The target was a FimD/PapC C-terminal domain-containing protein from Citrobacter freundii. Its binding site comprised short strands and two loops, and the binder was a nanobody (VHH) of 113 residues.

Target sequence: MVPRDGAVVKVTFATQQGQSVFVTLRRSDNSFIPLGANILNEQGESVGAMGQAGRAFLRGIEQRGSLKVIWGSDAASYCDVSYQIPDAPAMIGKSIRLETLICQMPGAGK

Starting nanobody: EVQLVESGGGVVQPGGSLRLSCVASRIFSENVAIAWYRQTPGNQRDWLATIINFGLALYADSVKGRFTVSRDNAKNTVYLQMNSLRPEDTALYYCRDNQNGYWGQGTLVTVSS

Co-folded model of the target and the binder:
């Protein structure tokens, strides 16, 4: 932990920590998400981008949460996915591998 | 060389409203996500809202219904409209380019009788 003030007063601050994760995402209609789609956490911070074949490498994500995957400027060009990293996750090298997750298109629950 | 500059802070009575602005020098186009945070003394910066390039907005539960984020891409500006302000909203307010990680310098909002 590194104090920010440096000189006089210990300052408590949070550091965001996170996991590095390989995951495959598919839209609920089983189609691929476009290459380069931006992947955002619940606060809208970018944690990665879509690669080929629906594969993504994510950095700085929490143990569980939601992601928003955005590939266009149209209000219908995104989907949402929930995830949870298991306690003993599968690994690819030093990174976590998650099972394929389904990314739900907007309005699908109506 | 990227700068984010907040403005619009000031002193306002409880129940009042303020609109903050965040202006960027060159980089707001396209798929940029711009966020608002605030910080009180002795505490971490709290996320408030994020706006994405086509106007999709995300809000923290603590401000949903009172705060509205919007953007004007032609002016490289993001706004935070704050309504029904409370003394607990007193803080230094920052904008952040969530795509590139740049922070503004902050603008002070004081809600006081």
């Amino acid at each position: 932990m590194v104090p920010r003030d440096g000189a006089v007063v210990k300052v408590t601050f949070a550091t965001q920590q996170g996991q590095s994760v390989f995951v495959t995402l598919r839209r609920s209609d089983n189609s691929f998400i476009p290459l380069g789609a931006n992947i955002l956490n619940e606060q809208g911070e970018s944690v990665g981008a879509m690669g080929q074949a629906g594969r993504a490498f994510l950095r700085g994500i929490e143990q569980r949460g939601s992601l928003k995957v955005i590939w266009g400027s149209d209000a219908a060009s995104y989907c949402d996915v929930s995830y949870q990293i298991p306690d003993a996750p599968a690994m690819i090298g030093k990174s976590i591998r998650l099972e394929t997750l389904i990314c739900q298109m907007p309005g699908a629950g109506k | 060389e990227v700068q984010l500059v907040e403005s619009g802070g000031g002193v306002v009575q409880p129940g009042g409203s303020l609109r903050l602005s965040c202006v960027a020098s060159r980089i707001f186009s396209e798929n940029v996500a711009i966020a608002w945070y605030r910080q009180t003394p002795g505490n971490q910066r709290d996320w408030l809202a994020t706006i994405i390039n086509f106007g999709l907005a995300l809000y923290a539960d603590s401000v949903k219904g009172r705060f509205t984020v919007s953007r004007d891409n032609a002016k490289n500006t993001v706004y935070l409209q704050m309504n029904s302000l409370r003394p607990e909203d007193t803080a230094l307010y920052y904008c952040r380019d969530n795509q590139n990680g740049y922070w503004g310098q902050g603008t002070l909002v004081t809600v006081s009788s």

Residues were numbered sequentially along each chain, without an antibody scheme. All structures and binding outcomes were computational estimates, and none was measured.

The target's strands presented Asn38, Leu40, Lys68, Ile70 and Tyr78, and its loops ran from Asn41 to Ser46 and from Trp71 to Ala75. The starting nanobody covered the strands and the second loop with CDR2, and met the first loop with framework Trp47, CDR2 Thr50, and CDR3 Arg96 and Asn98. Every change below was made in the nanobody, on the best design so far.

Round 1 combined F54S, L56Y and L58Y in CDR2. Phe54 had packed on the target's Ile70, Gly72 to Ala75 and Tyr78, Leu56 had lain against Lys68 and Tyr78, and Leu58 had grazed the first loop and Lys68. Here the changes kept predicted binding about steady, and they were not retained. In a shifted pose, Ser54 made little contact, but both tyrosines packed on the target's Lys68 and CDR1 gained hydrogen bonds, perhaps offsetting the lost phenyl ring.

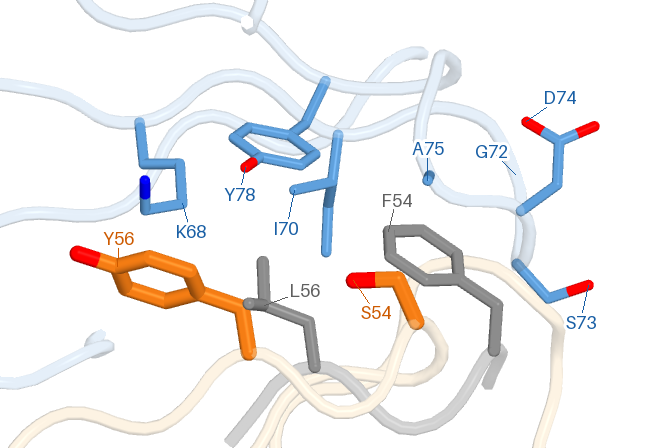
F54S and L56Y near target Lys68, Ile70 and Tyr78, with old side chains in gray, new ones in orange and target residues in blue. These views use one predicted model apiece and draw its polar contacts as dashes; the discussion ignores those that don't recur across predictions.

Round 2 paired N31S in CDR1 with N98K in CDR3. Asn31 had brushed the target's Asn38, while Asn98 had hydrogen-bonded to the Gln43 backbone and packed on Gly44 and Glu45. Once these changes were made, the predicted interaction was undermined. No reliable pose emerged. Lysine may have been too long to replace an amide that bonded to the loop backbone, despite the acidic residue nearby.

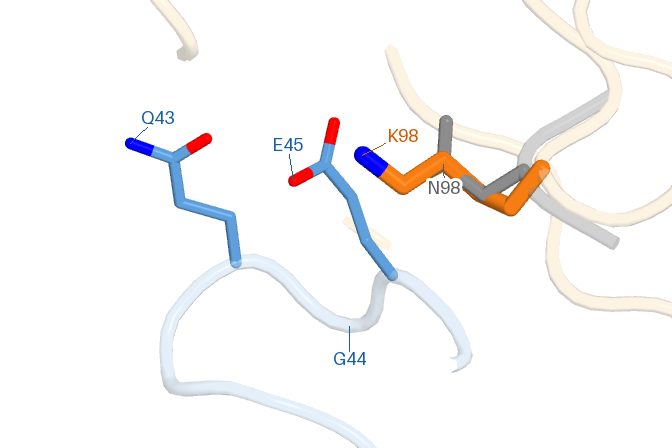
N98K, overlaid on the earlier pose, beside target Gln43, Gly44 and Glu45.

Round 3 introduced T50I, I52Y and F54Y in CDR2. Thr50 had hydrogen-bonded to the target's Gln43 backbone, Ile52 had packed on Leu40 and Ile70, and Phe54 had covered the second loop. When these entered the starting design, predicted binding was greatly weakened. The nanobody could not be placed with confidence. Loss of the threonine hydroxyl and crowding at position 52 were both plausible causes.

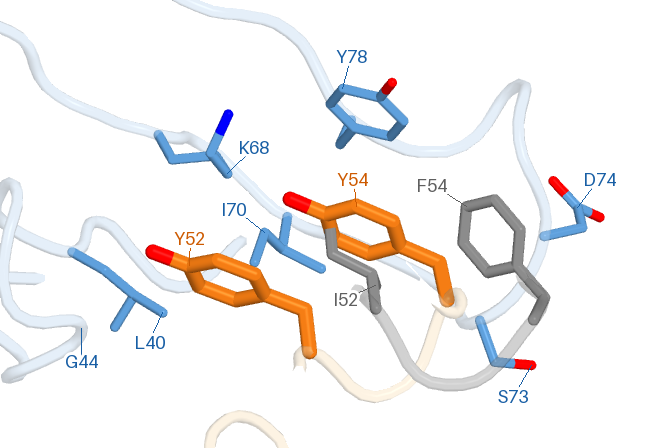
F54Y and I52Y near target Leu40, Ile70, Ser73 and Tyr78.

Round 4 made V32S in CDR1 and F54T in CDR2. Val32 had lacked a steady contact, whereas Phe54 had spanned the target's Ile70, second loop and Tyr78. Predicted binding afterwards was better than that of the starting design, and both changes were carried forward. Ser32 and Thr54 touched the target only lightly, but the nanobody's Asn31 gained hydrogen bonds to the target's Gly36 and Asn38. The large ring seemed dispensable, and the smaller residues may have let CDR1 settle closer.

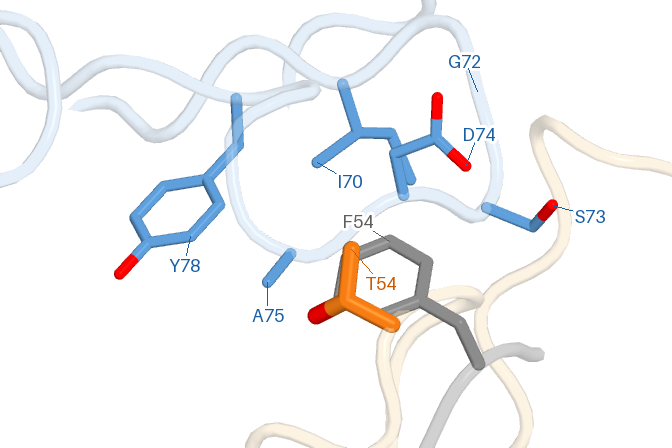
F54T beside target Ile70, Gly72 to Ala75 and Tyr78.

Round 5 tested L56N, L58W and N98D. Leu56 had packed on the target's Lys68 and Tyr78, Leu58 had skimmed the first loop, and Asn98 had bonded to the Gly44 backbone and packed on Glu45. The combination appeared highly detrimental to predicted binding. No dependable pose was found. Aspartate lacks the donor group of asparagine and would place a negative charge beside the target's Glu45, although the other changes could also have contributed.

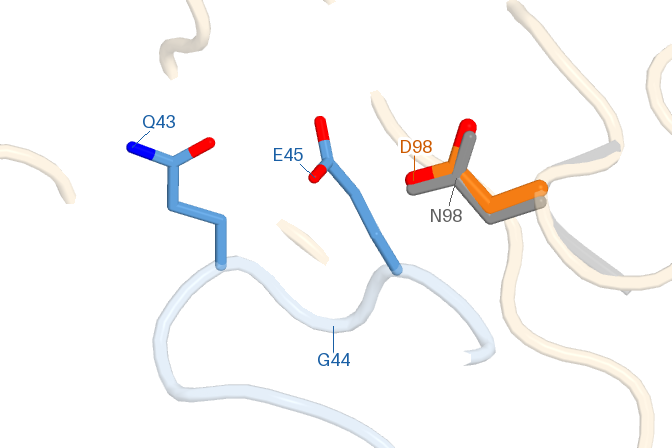
N98D, overlaid on the earlier pose, beside target Gln43, Gly44 and Glu45.

Round 6 joined E30F in CDR1 with L56S. Glu30 had rested on the target's Gly72, and Leu56 on Lys68 and Tyr78. Here the changes lowered predicted binding. Phe30 packed on the target's Trp71 and Gly72, and Ser56 hydrogen-bonded to Tyr78. These contacts may not have repaid the loss of leucine's nonpolar packing.

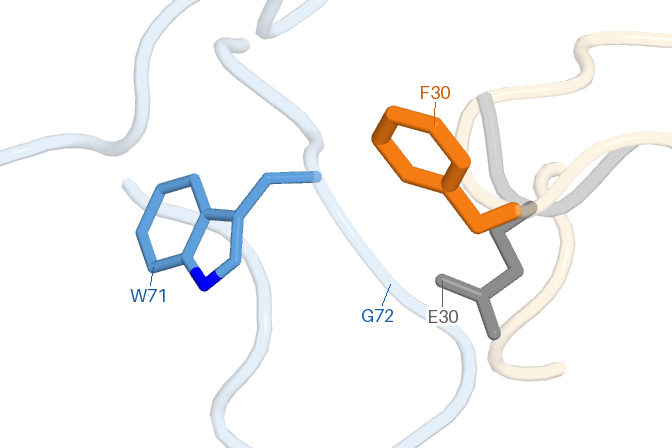
E30F beside target Trp71 and Gly72.

Round 7 brought in N31I and A33P in CDR1 and A57T in CDR2. Asn31 had hydrogen-bonded to the target's Gly36 and Asn38, Ala33 had packed on Leu40, and Ala57 had made no steady contact. Once these were made, the modelled interaction was strengthened, and all three were kept. Ile31 only grazed the target's Asn38 and Thr57 stayed clear, but Pro33 packed on both Leu40 and Gly44. The nanobody's Ile52 and Asn98 also regained contacts with the target's Leu40 and Gln43, respectively. Proline may have stiffened CDR1 in a suitable shape, though its effect was not isolated.

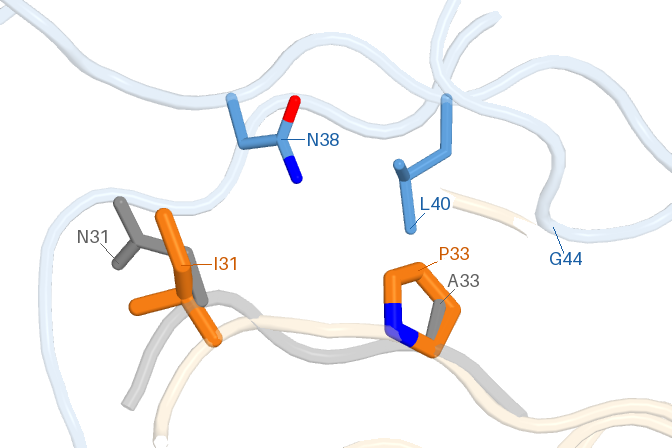
N31I and A33P near target Asn38, Leu40 and Gly44, with the earlier binder overlaid on the new pose.

Round 8 combined S32H and N53T, at CDR1 and CDR2 positions that had no steady target contact. When they were introduced, predicted binding was improved, and this became the best design so far. His32 still made no lasting contact, but Thr53 packed on the target's Ser73, and the nanobody's Ile31 now reached Gly72 and Ser73. A closer fit around the second loop was the likely benefit.

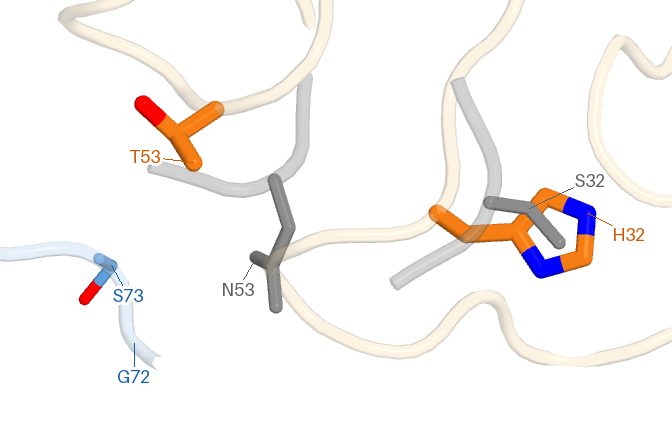
N53T and S32H near target Gly72 and Ser73, with the earlier binder overlaid on the new pose.

Round 9 paired E30D with T53P. Glu30 had hydrogen-bonded to the target's Ser73, and Thr53 had packed on the same residue. Predicted binding afterwards was worse than that of the best design so far. The pose shifted, Asp30 made no steady contact, Pro53 made only slight ones, and the nanobody's Ile31 lost its packing. Proline's constrained backbone may have disturbed the fit against the second loop.

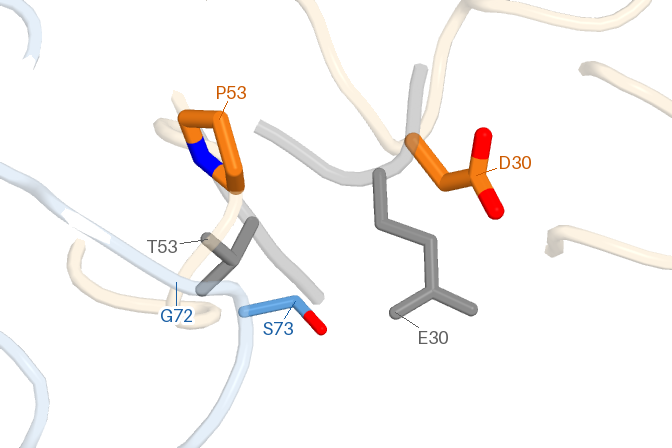
T53P and E30D beside target Gly72 and Ser73.

Round 10 made L56I, R96Y and N98G. Leu56 had packed on the target's Lys68 and Tyr78, Arg96 had formed a salt bridge with Glu45, and Asn98 had bonded to the backbone of Gln43, Gly44 and Ser46. The set appeared detrimental to predicted binding. Ile56 preserved the packing and Tyr96 hydrogen-bonded to the target's Glu45, but Gly98 kept only the backbone bond to Ser46. Losing the charge pair and the amide probably loosened the hold on the first loop.

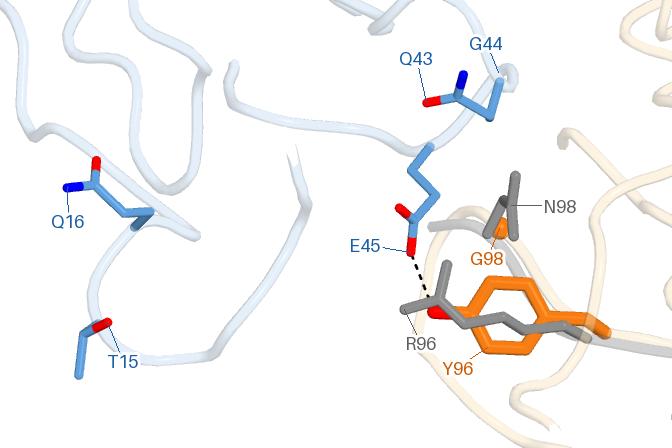
N98G and R96Y near target Gln43, Gly44 and Glu45.

Round 11 tested I31L and T50V. Ile31 had packed on the target's Ile70, Gly72 and Ser73, and Thr50 had bonded to the Gln43 backbone and packed on Gly44. Here the changes sharply lowered predicted binding. In a shifted pose, Leu31 contacted the target's Asn38 and Trp71 instead, and Val50 kept the packing without the hydrogen bond. Valine matches threonine in shape, so the hydroxyl may have mattered, as may the branching at position 31.

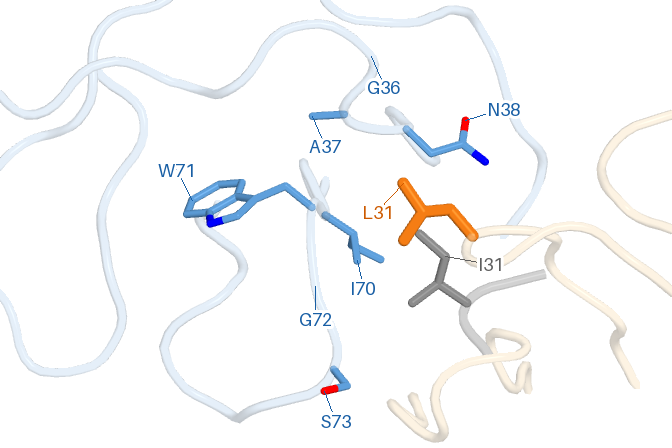
I31L among target Asn38, Ile70, Trp71, Gly72 and Ser73.

Round 12 introduced E30H, P33L and I52F. Glu30 had bonded to the target's Ser73, Pro33 had packed on Leu40, and Ile52 on Leu40 and Ile70. Once these were made, the predicted interaction was severely undermined. No trustworthy pose remained. Two larger side chains directed at the target's Leu40 may have overfilled that space.

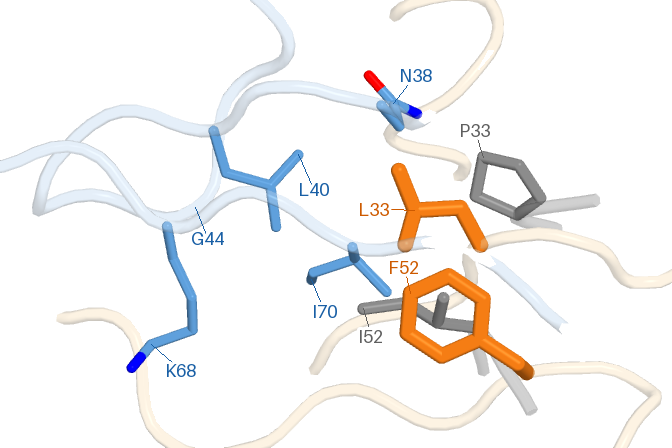
I52F and P33L near target Leu40, Lys68 and Ile70.

Round 13 combined I31P and I52L. Both isoleucines had packed on the target's Ile70, with Ile31 also reaching Gly72 and Ser73, and Ile52 reaching Leu40. When the pair was introduced, predicted binding was greatly weakened. Leu52 packed on the target's Leu40, Lys68 and Ile70, but Pro31 had no steady contact, and the pose shifted, breaking hydrogen bonds to Ser73 and Ser46. Side-chain shape, beyond nonpolar character alone, seemed to matter.

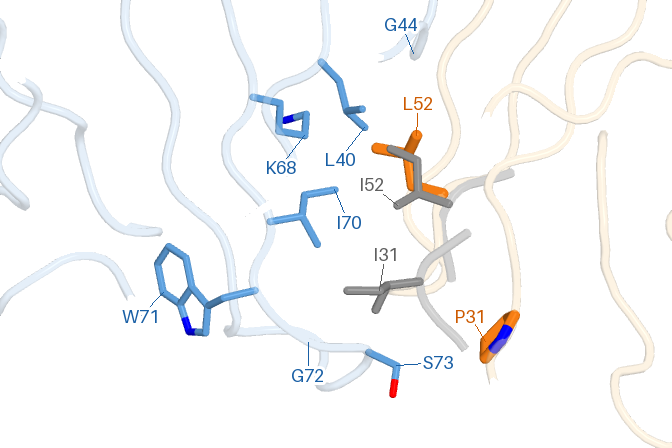
I52L and I31P near target Leu40, Ile70, Gly72 and Ser73.

Round 14 made I31P, L56V and N98I. Ile31 had lain against the target's Ile70 and second loop, Leu56 against Lys68 and Tyr78, and Asn98 had bonded along the first loop. Predicted binding afterwards was far worse than that of the best design so far. The pose was too uncertain to interpret. Isoleucine's side chain cannot hydrogen-bond to the loop backbone, which offered one explanation.

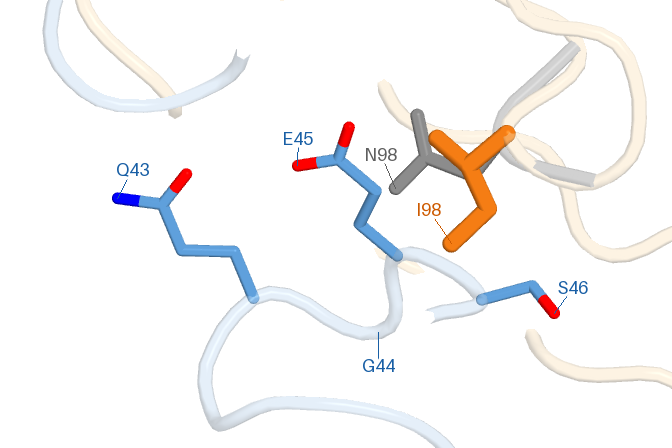
N98I, overlaid on the earlier pose, beside target Gln43 to Ser46.

Round 15 paired I52F with Q99T in CDR3. Ile52 had packed on the target's Leu40 and Ile70, and Gln99 had hydrogen-bonded to Asn38 and Ser46. The pair appeared strongly detrimental to predicted binding. Phe52 additionally reached the target's Gly44 and Lys68, and Thr99 kept the bond to Asn38 but only packed on Ser46. The pose shifted and CDR1 lost contacts with the second loop, suggesting that the bulky ring displaced the nanobody.

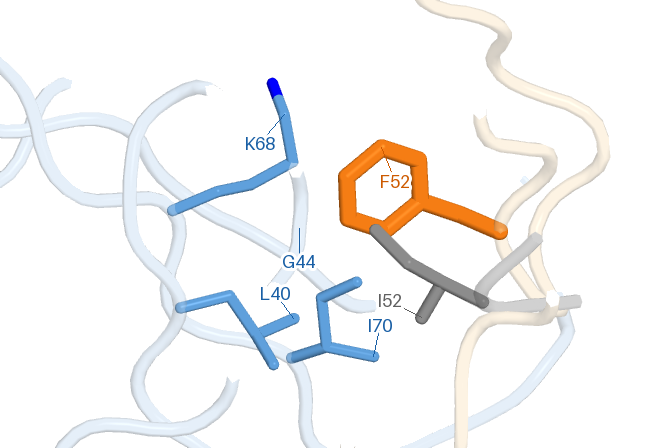
I52F among target Leu40, Gly44, Lys68 and Ile70.

Round 16 tested P33F, L58S and R96S. Pro33 had packed on the target's Leu40, Leu58 had brushed the first loop and Lys68, and Arg96 had paired with Glu45. Here the changes greatly lowered predicted binding. The nanobody adopted a different pose, with Phe33 on the target's Ala49, Ser58 bonded to the Leu35 backbone, and Ser96 out of steady contact. Added bulk and the missing salt bridge probably disfavored the original arrangement.

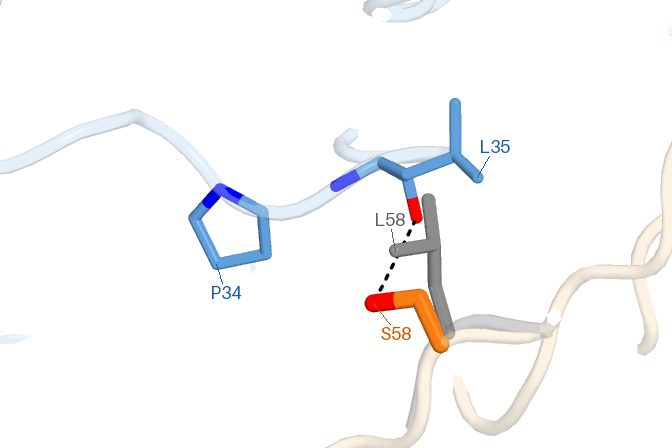
L58S near target Pro34 and Leu35, with the earlier binder overlaid on the new pose.

Round 17 made F28L and E30D in CDR1 and G55R in CDR2. Phe28 and Gly55 had made no steady contact, and Glu30 had bonded to the target's Ser73. Once these were made, the predicted interaction was strengthened, and all three were retained. Leu28 stayed clear of the target, Asp30 kept the bond to Ser73, and Arg55 added one to that residue's backbone. This extra hold on the second loop may have explained the gain. The tolerance of Asp30 also pointed to T53P as the likelier liability in round 9.

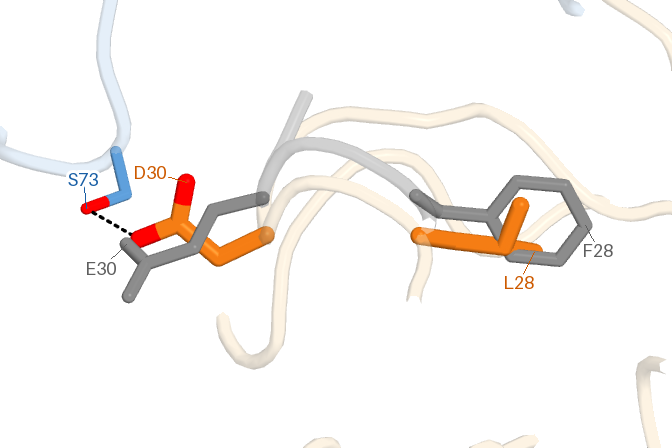
E30D and F28L, shown with target Ser73.

The round 17 design was the best overall, with a confidently modelled interface and predicted binding far better than at the start. It carried F28L, E30D, N31I, V32H, A33P, N53T, F54T, G55R and A57T.

Final nanobody: EVQLVESGGGVVQPGGSLRLSCVASRILSDIHPIAWYRQTPGNQRDWLATIITTRLTLYADSVKGRFTVSRDNAKNTVYLQMNSLRPEDTALYYCRDNQNGYWGQGTLVTVSS

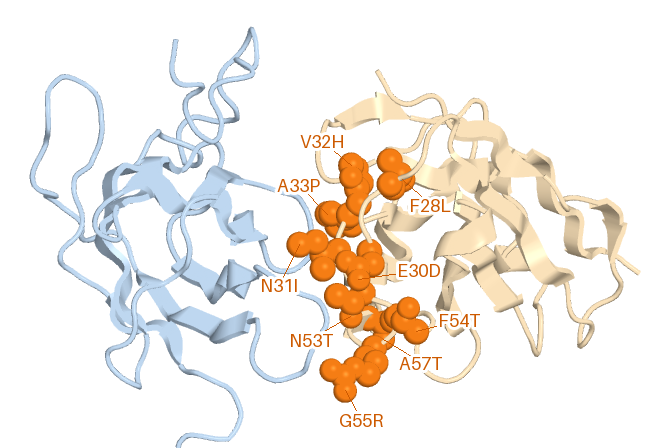
The final complex, with the target in pale blue, the nanobody in pale orange and side chains that differ from the start as orange spheres.

The predictions favored a binder that held both target loops and fitted compactly over the strands between them, although changes were always grouped and single-position preferences remained inferences. The first loop called for polar partners: the nanobody's Trp47, Thr50 and Asn98 bonded to its backbone, Arg96 paired with the target's Glu45, and Gln99 bridged Asn38 and Ser46. The strands suited modest nonpolar side chains, with the nanobody's Pro33 and Ile52 on the target's Leu40, Ile31 and Ile52 on Ile70, and Leu56 on Tyr78. At the second loop, the target's Ser73 was best met by an acidic residue at position 30, threonine at 53 and arginine at 55, with no need for a ring at 54.

The predictions disfavored designs with bulkier residues at 33 or 52, leucine at 31 or 52, proline at 31 or 53, nonpolar replacements for Thr50, or any tested substitute for Arg96 or Asn98. Extra contacts at one position gave no predicted benefit when they came with a shifted pose and a looser hold on the loops.